# Designing an antibody Fv against RNA polymerase subunit Rpo11

The target is DNA-directed RNA polymerase subunit Rpo11: MQIVEVIMMKINIIENTKGKLKLEVDTDLAFLNLINDYLWRIKDVDIAAFTRKHPYIATPEIMVKSRNPKKSLLNAVKKIKLDVTSLKKQAERDLAE

The starting Fv has these VH and VL domains: VH: QVQLQQSGAELVKPGASVKLSCKASGYGANKQWIYWVKQRPGQGLEWIGEIDMRDGETNFNEKFKSKATLTVDKSSSTAYMQLSSLTSEDSAVYYCTRPFSEEYWGQGTLVTVSA VL: DIQMTQSPASLSVSVGETVTITCRASENIDDDLAWYQQKQGKSPQLLVYAASNLADGVPSRFSGSGSGTQYSLKINSLQSEDFGSYYCQHHDEDTLTFGGGTKLEIK

Predicted complex (target, then binder):
Amino acid sequence: MQIVEVIMMKINIIENTKGKLKLEVDTDLAFLNLINDYLWRIKDVDIAAFTRKHPYIATPEIMVKSRNPKKSLLNAVKKIKLDVTSLKKQAERDLAE
Amino acid sequence: QVQLQQSGAELVKPGASVKLSCKASGYGANKQWIYWVKQRPGQGLEWIGEIDMRDGETNFNEKFKSKATLTVDKSSSTAYMQLSSLTSEDSAVYYCTRPFSEEYWGQGTLVTVSA
Amino acid sequence: DIQMTQSPASLSVSVGETVTITCRASENIDDDLAWYQQKQGKSPQLLVYAASNLADGVPSRFSGSGSGTQYSLKINSLQSEDFGSYYCQHHDEDTLTFGGGTKLEIK
Repeated sequence: MQIVEVIMMKINIIENTKGKLKLEVDTDLAFLNLINDYLWRIKDVDIAAFTRKHPYIATPEIMVKSRNPKKSLLNAVKKIKLDVTSLKKQAERDLAE
Repeated sequence: QVQLQQSGAELVKPGASVKLSCKASGYGANKQWIYWVKQRPGQGLEWIGEIDMRDGETNFNEKFKSKATLTVDKSSSTAYMQLSSLTSEDSAVYYCTRPFSEEYWGQGTLVTVSA
Repeated sequence: DIQMTQSPASLSVSVGETVTITCRASENIDDDLAWYQQKQGKSPQLLVYAASNLADGVPSRFSGSGSGTQYSLKINSLQSEDFGSYYCQHHDEDTLTFGGGTKLEIK
């Protein structure tokens, strides 16, 4: 018997036009809220928003407007990874008592 | 649609300091980075630095790091730039801006340093 | 720091002519380049971002091109309202850099 834990998020592009990217992301709203918060800290991001149009039917959506929305999103995710790595190191030190 | 409204023209003496304001309004005004740009008469645009309206984090052009101080008042969504130890080289129009895809620029503040 | 070298510094041209302004970056900037127009006494206005994307409301006679370290702004069939100054601009995470500018004057 094989138990495999796989975390996969499905991403569908709803809109990919000059300066705007809108995605459906099959994840919870708390994670999209985190990504959205990091996007606003990316210097070239004009607008970042997330929503779910229907609470039980619709896949959550996230939208980014910037000069290069794909790069903006990737930079936000990169910063999340860095901060999570830093938190892990801090927790290892502070909880080793 | 962020709007940027800058403070009025300043006439100041050499060696003094001046504090310029940039009030941001509209959706996202208190979450974005605000940039400051200098333009001397008949000359080009020069980046001074920027400030994160959310927490006041700053980044500077090294040329201006000792000249300019950037702060933010989050409750009024207003960014400030203080210029210290003024000389005639500081006489310029100063813009606050977000120079990106939905760009907005303040109207500019003229600073004149005169003995 | 990345340096942006813009040329020419000035041009005298007539309405109806085609103009090309160039901008060279000191290193690869991966299309992170914008073009601005500034009319006398006004704040700068965005024309082009990401090297080739026209900003909303910008006439199609404007076009941006280039890649790597070499970029151009082209103005086809110049109109009287196109005279003024033009700046290229690069922004990355740590720096914002403007080119030296190009003054476009009536011949």

The site takes in W40 and R41 on a helix, a loop running through K43 and D44, and strand residues D46 and K65. Loop residues K18, G19 and R67 and the helical K71 also face the antibody. Binder residues always carry VH or VL, target residues have no prefix, and numbering is sequential along each chain.

All structures and outcomes here come from computational prediction, and none has been confirmed by experiment. Each variant is built on and compared with the baseline, the best design so far.

## The contacts with R41 and K71

What happens with VH D55E and VL D32Y? The variant scores about level with the baseline, which stays. VH D55 forms a salt bridge with R41, whereas the longer glutamate finds no steady partner. VL Y32 trades the aspartate's salt bridge with K71 for packing against R67 and N68, and VL H91 gains a backbone hydrogen bond to R67. These new contacts may offset the lost charge pairs.

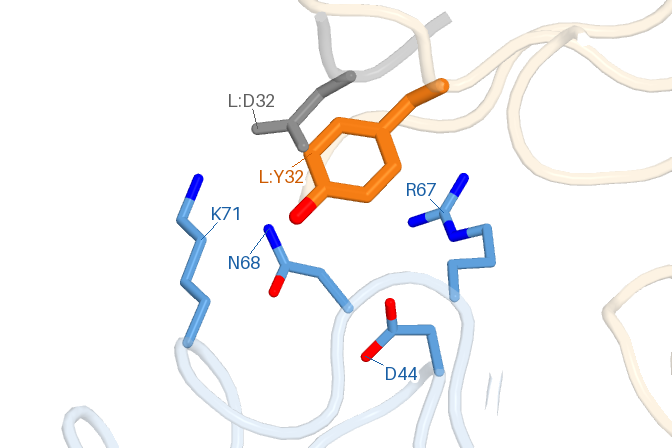
VL D32Y beside target D44, R67, N68 and K71, with the old side chain gray, the new one orange and target residues blue. These views use one predicted model apiece and draw its polar contacts as dashes; a bond that most other predictions lack is treated as absent in the text.

## CDR-H3, the VL surface and the W40 helix

How does VH G28E/F100D with VL Y49D fare? It brings a large predicted loss, and the complex cannot be modelled with confidence. In the baseline, VH G28 grazes W40, VH F100 rests on D44 and R67, and VL Y49 lies against K18, G19 and R67 while hydrogen bonding to the K18 and G19 backbone. Aspartates cannot supply that aromatic surface, and one may be repelled by D44, though no single mutation can be blamed.

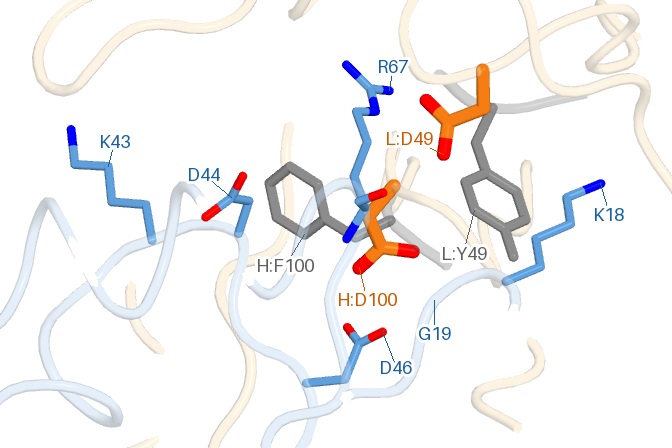
VH F100D and VL Y49D with target K18, G19, K43, D44, D46 and R67.

What about the aromatic pair VH F100Y/E102W? The modelled interface deteriorates. VH Y100 keeps the phenylalanine's contacts and adds K43. VH W102 packs against D46 and K65 but gives up the glutamate's backbone hydrogen bond to D46 and its salt bridge with K65. Extra bulk seems a poor exchange for these polar contacts.

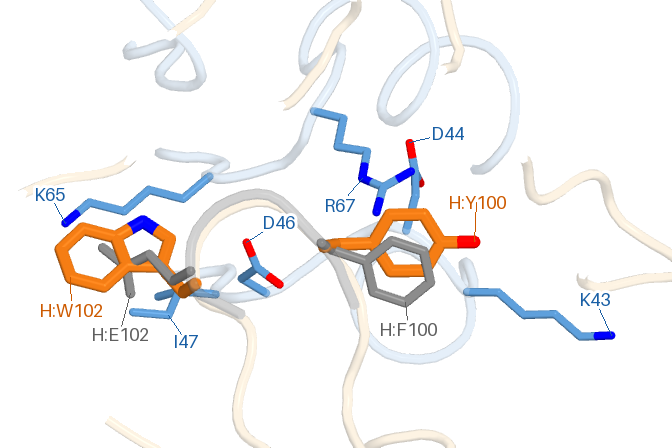
VH F100Y/E102W with target K43, D44, D46, K65 and R67.

Where does VH Y35I/R54K with VL A50M land? It scores below the baseline. VH I35 loses the tyrosine's faint contact with K43, and VH K54, although still positive, no longer pairs with D37. VL M50 packs on R67, which the alanine only brushes. The contacts do not single out a cause.

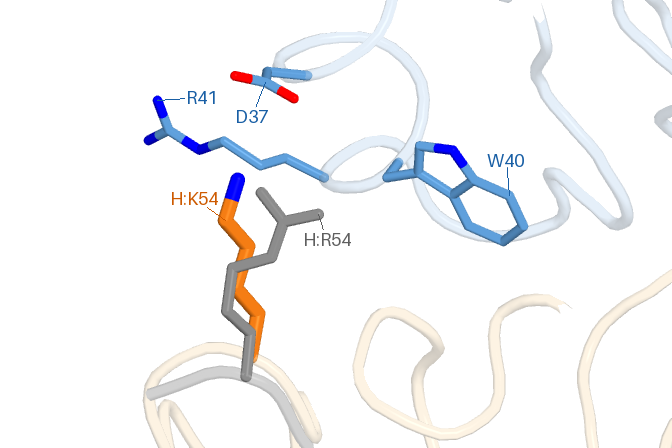
VH R54K near target D37, W40 and R41.

What does VL Y49I/H91N do? It is expected to reduce affinity, and no reliable binding geometry emerges. Isoleucine lacks the ring and hydroxyl that VL Y49 presents to K18 and G19, and asparagine is smaller than the VL H91 ring resting on K43. Either could weaken the light chain's hold.

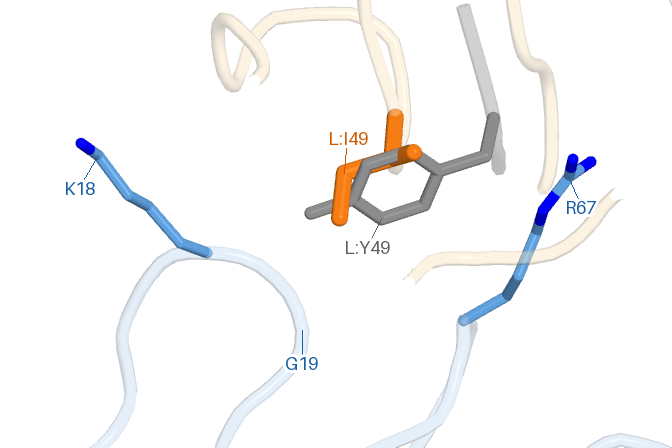
VL Y49I near target K18, G19 and R67.

How does VH G28A/N30D compare? The predicted change is negligible, so neither mutation is kept. The methyl of VH A28 packs on W40, but VH Y27 loses its own contact with that ring, perhaps cancelling the benefit. VH position 30 has no steady partner as either residue.

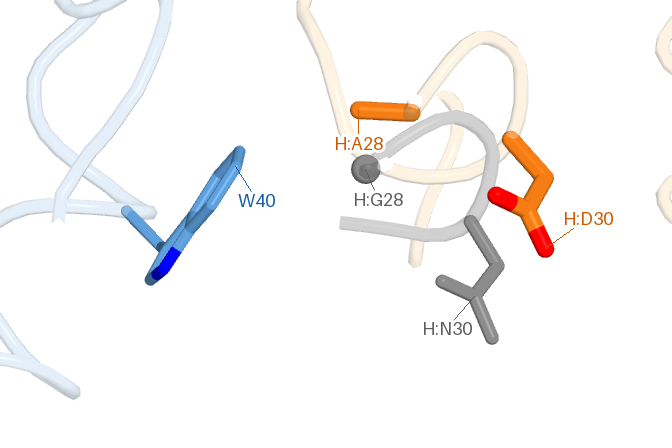
VH G28A/N30D beside target W40.

What follows from VH P99G with VL Y49W/N53L? The result is a predicted loss. VH G99 drops the proline's backbone hydrogen bond to R67, and nearby VH R98 loses its salt bridge with D46. VL W49 still covers K18 and G19, but without the tyrosine's hydrogen bonds or R67 contact. VL L53 packs on K18 as the asparagine does. A looser CDR-H3 and the missing hydroxyl are both plausible causes.

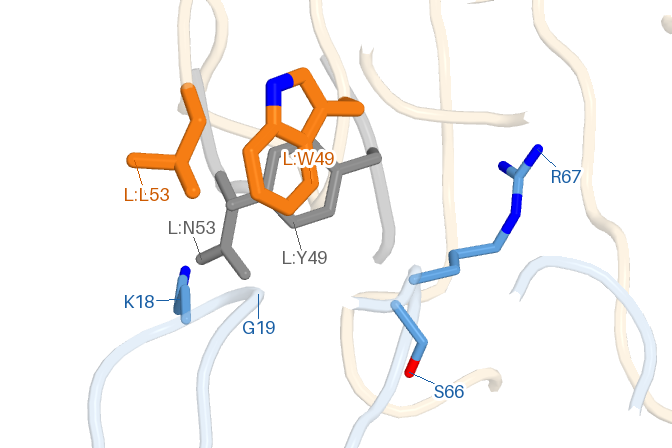
VL Y49W/N53L with target K18, G19, S66 and R67.

## CDR-H1, CDR-H2 and the tip of CDR-H3

What is the effect of VH K31Y/F100G? It gives a predicted gain and becomes the baseline. VH Y31 replaces the lysine against W40, offering a ring to a ring. VH G100 gives up packing on D44 and R67 and instead hydrogen bonds to R67 through its backbone. VL H91 now packs against D44 and hydrogen bonds to it, suggesting that removing the phenyl ring makes room, although the two mutations share the result.

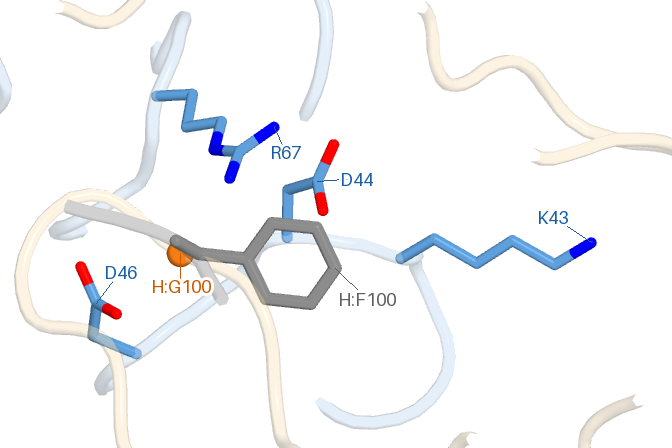
VH F100G with target K43, D44, D46 and R67.

How does the new baseline respond to VH Y31W/G100D? The modelled interface deteriorates sharply, leaving no trustworthy pose. The mutations enlarge the ring facing W40 and put a carboxylate where glycine's backbone meets R67. Both variants with VH D100 fare badly, which points toward crowding or repulsion near D44 and D46, though the tryptophan may contribute.

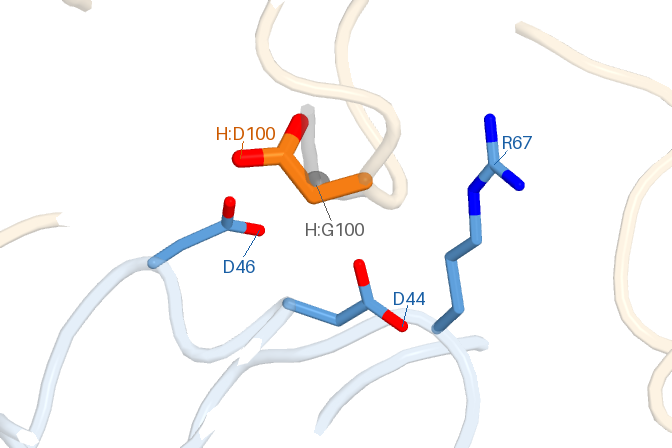
VH G100D near target D44, D46 and R67.

What do we get from VH R54S/P99L? The prediction is essentially unchanged, and the baseline stands. VH S54 gives up the arginine's salt bridge and hydrogen bond with D37, but also removes a positive charge beside R41, so the effects may balance. VH L99 packs on R67, which the proline now hardly reaches.

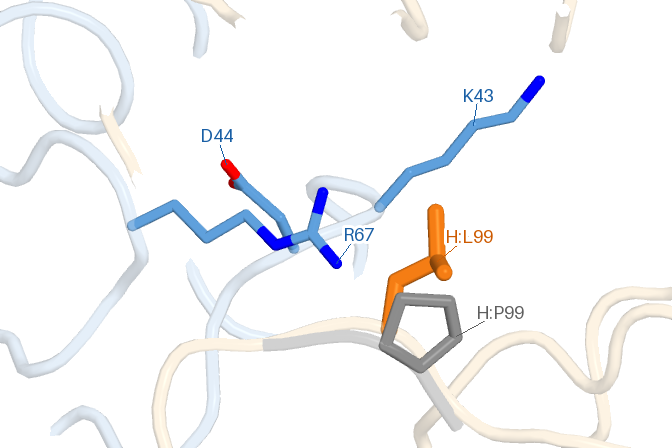
VH P99L with target K43, D44 and R67.

And VH D52Y/E102D? This pair is expected to enhance affinity and is carried forward. VH D52 has only a marginal contact with R41 by now, while the tyrosine packs on both W40 and R41, plausibly a good use of their flat side chains. VH E57 gains a salt bridge with R41 as VH R54 loses its bridge with D37. VH D102 keeps the glutamate's backbone bond to D46 and bridge with K65, despite bringing its charge close to D46.

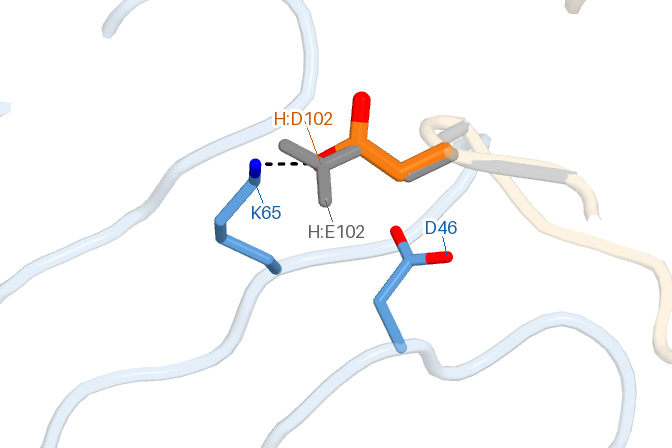
VH E102D with target D46 and K65.

What comes of VH Y31K/Y52W/D102N? It scores on a par with the baseline and is not kept. VH K31 still packs on W40, and VH W52 covers W40 and R41 as the tyrosine does. VH N102 retains the backbone bond to D46 while shedding both the attraction to K65 and the like-charge contact with D46. The backbone bond may therefore matter more than the charge.

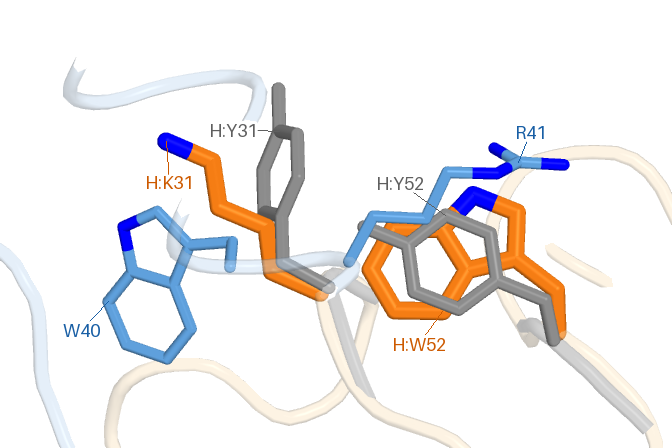
VH Y52W/Y31K beside target W40 and R41.

## The K43 loop, R67 and K71

How does VH P99E with VL D30W perform? It scores far below the baseline. Unlike the proline, VH E99 forms a salt bridge with R67, but it also presses against acidic D44, and VL H91 loses its hydrogen bond there. VL W30 abandons the aspartate's salt bridge with K71 and finds nothing steady instead. The new charge pair apparently cannot repay these costs.

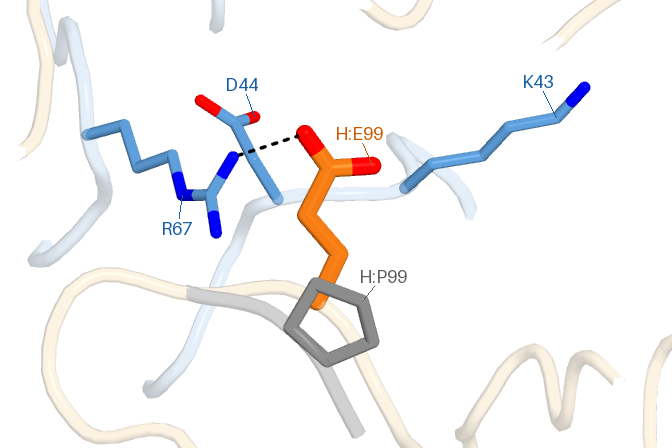
VH P99E with target K43, D44 and R67.

What results from VH G28A with VL D32E/E93Q? The modelled interface improves, and all three mutations enter the baseline. VH A28 again packs on W40, and VL E32 preserves the salt bridge with K71. VL Q93 keeps the glutamate's backbone bond to K43, adds packing, and hydrogen bonds to the K43 backbone. An amide can donate that bond where a carboxylate cannot, which may explain part of the gain.

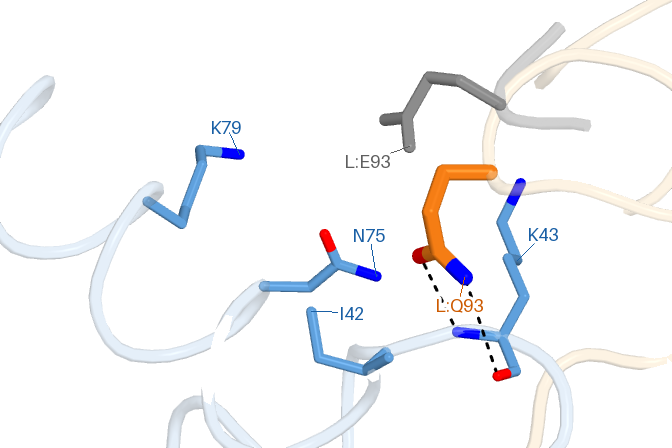
VL E93Q with target I42, K43, N75 and K79.

What does the model make of VH W33L/S101N? It predicts a large loss. VH L33 still touches K43 but lacks the tryptophan's packing on R41 and hydrogen bond to its backbone. VH N101 keeps the serine's bonds to D46 and adds others to the backbone of G19, S66 and R67, while VL Q93 loses its new bond to K43. Removing the indole is a likely cost, though the larger asparagine may also shift the fit.

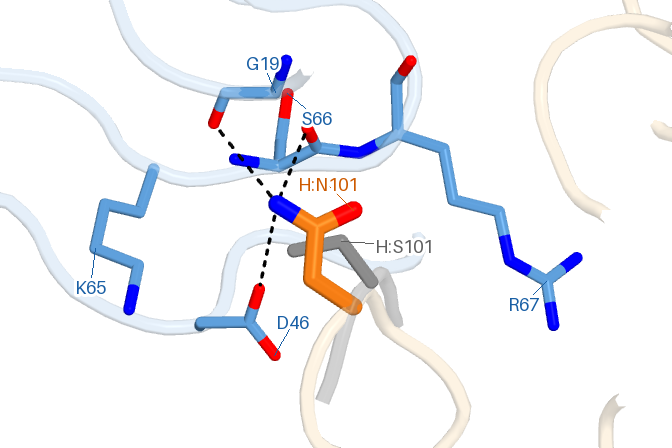
VH S101N with target G19, D46, K65, S66 and R67.

How does VH Y35Q with VL Y49W turn out? It is expected to reduce affinity greatly. VH Q35 loses the tyrosine's slight contact with K43. VL W49 adds K18 to the tyrosine's packing on G19 and R67, yet VH Y52 loses W40 and VL D30 loses K71. Such scattered losses suggest that one or both mutations alter how the Fv sits on the target.

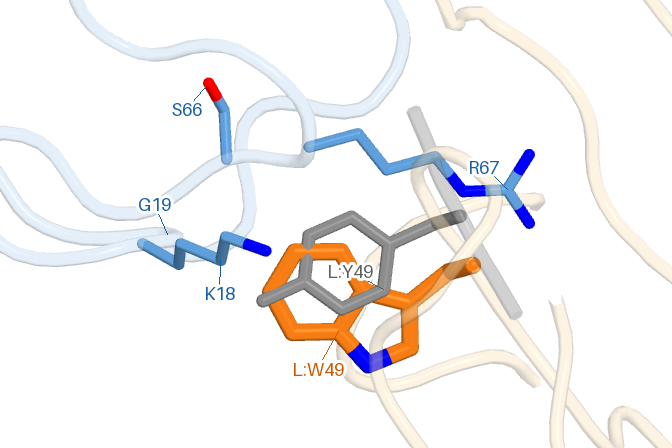
VL Y49W with target K18, G19, S66 and R67.

What about VH A29I/S101A with VL H91L? There is no clear predicted gain or loss, so the baseline remains. VH position 29 has no steady contact before or after. VH A101 loses the serine's side-chain bond to D46, keeps the backbone bond and packs on S66. VL L91 gives up the histidine's hydrogen bond and packing with D44. Neither side-chain bond appears essential in this combination.

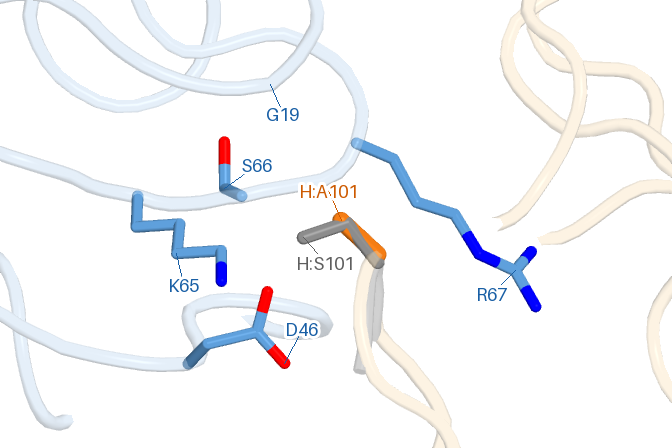
VH S101A with target G19, D46, K65, S66 and R67.

How does VL H91F/Q93E compare? It scores below the baseline and is dropped. VL F91 packs on K43 and D44 but cannot make the histidine's hydrogen bond. VL E93 keeps only its backbone bond to K43, and VH Y52 loses W40. Since VL L91 is tolerated without the D44 bond, ring bulk or the missing glutamine contacts are likelier explanations.

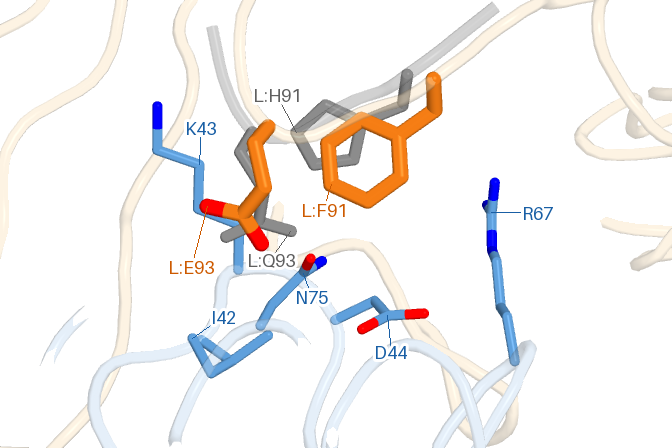
VL H91F/Q93E with target I42, K43, D44, R67 and N75.

## The whole interface

The best design carries VH G28A/K31Y/D52Y/F100G/E102D and VL D32E/E93Q. It scores far above the start, with a confidently predicted interface.

Its sequences are: VH: QVQLQQSGAELVKPGASVKLSCKASGYAANYQWIYWVKQRPGQGLEWIGEIYMRDGETNFNEKFKSKATLTVDKSSSTAYMQLSSLTSEDSAVYYCTRPGSDEYWGQGTLVTVSA VL: DIQMTQSPASLSVSVGETVTITCRASENIDDELAWYQQKQGKSPQLLVYAASNLADGVPSRFSGSGSGTQYSLKINSLQSEDFGSYYCQHHDQDTLTFGGGTKLEIK

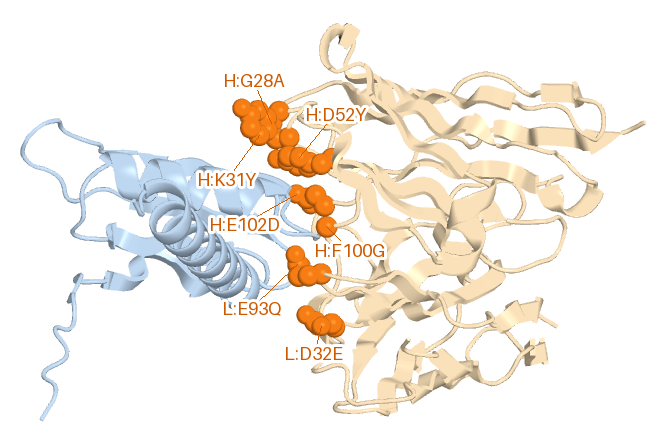
The final complex, with the target pale blue, the binder pale orange and side chains that differ from the start as orange spheres.

Most mutations come in groups, so individual preferences are inferences. Around W40 and R41, the predictions favor packing from VH Y27, A28 and Y31, tryptophan at VH 33 and an aromatic at VH 52, although lysine also serves at VH 31. Acids suit the basic residues around the site: VH D55 and E57 meet R41, VH E50 meets K43, and VL D30 and E32 meet K71. Glutamine is favored at VL 93, where it reaches the K43 backbone.

Near D44, D46 and R67, the predictions favor a compact CDR-H3 that bonds through its backbone, with glycine at VH 100, serine or alanine at VH 101, and aspartate or asparagine at VH 102. VH R98 pairs with D46, VL H91 meets D44, and VH E103, VL Y36 and VL Q89 hold R67.

The predictions argue against acids at VH 99 or 100, even with R67 close by, and against large aromatics at VH 102 or VL 91. They also favor leaving VH W33, VH Y35 and VL Y49 in place, since every variant that replaces one of them scores below its baseline.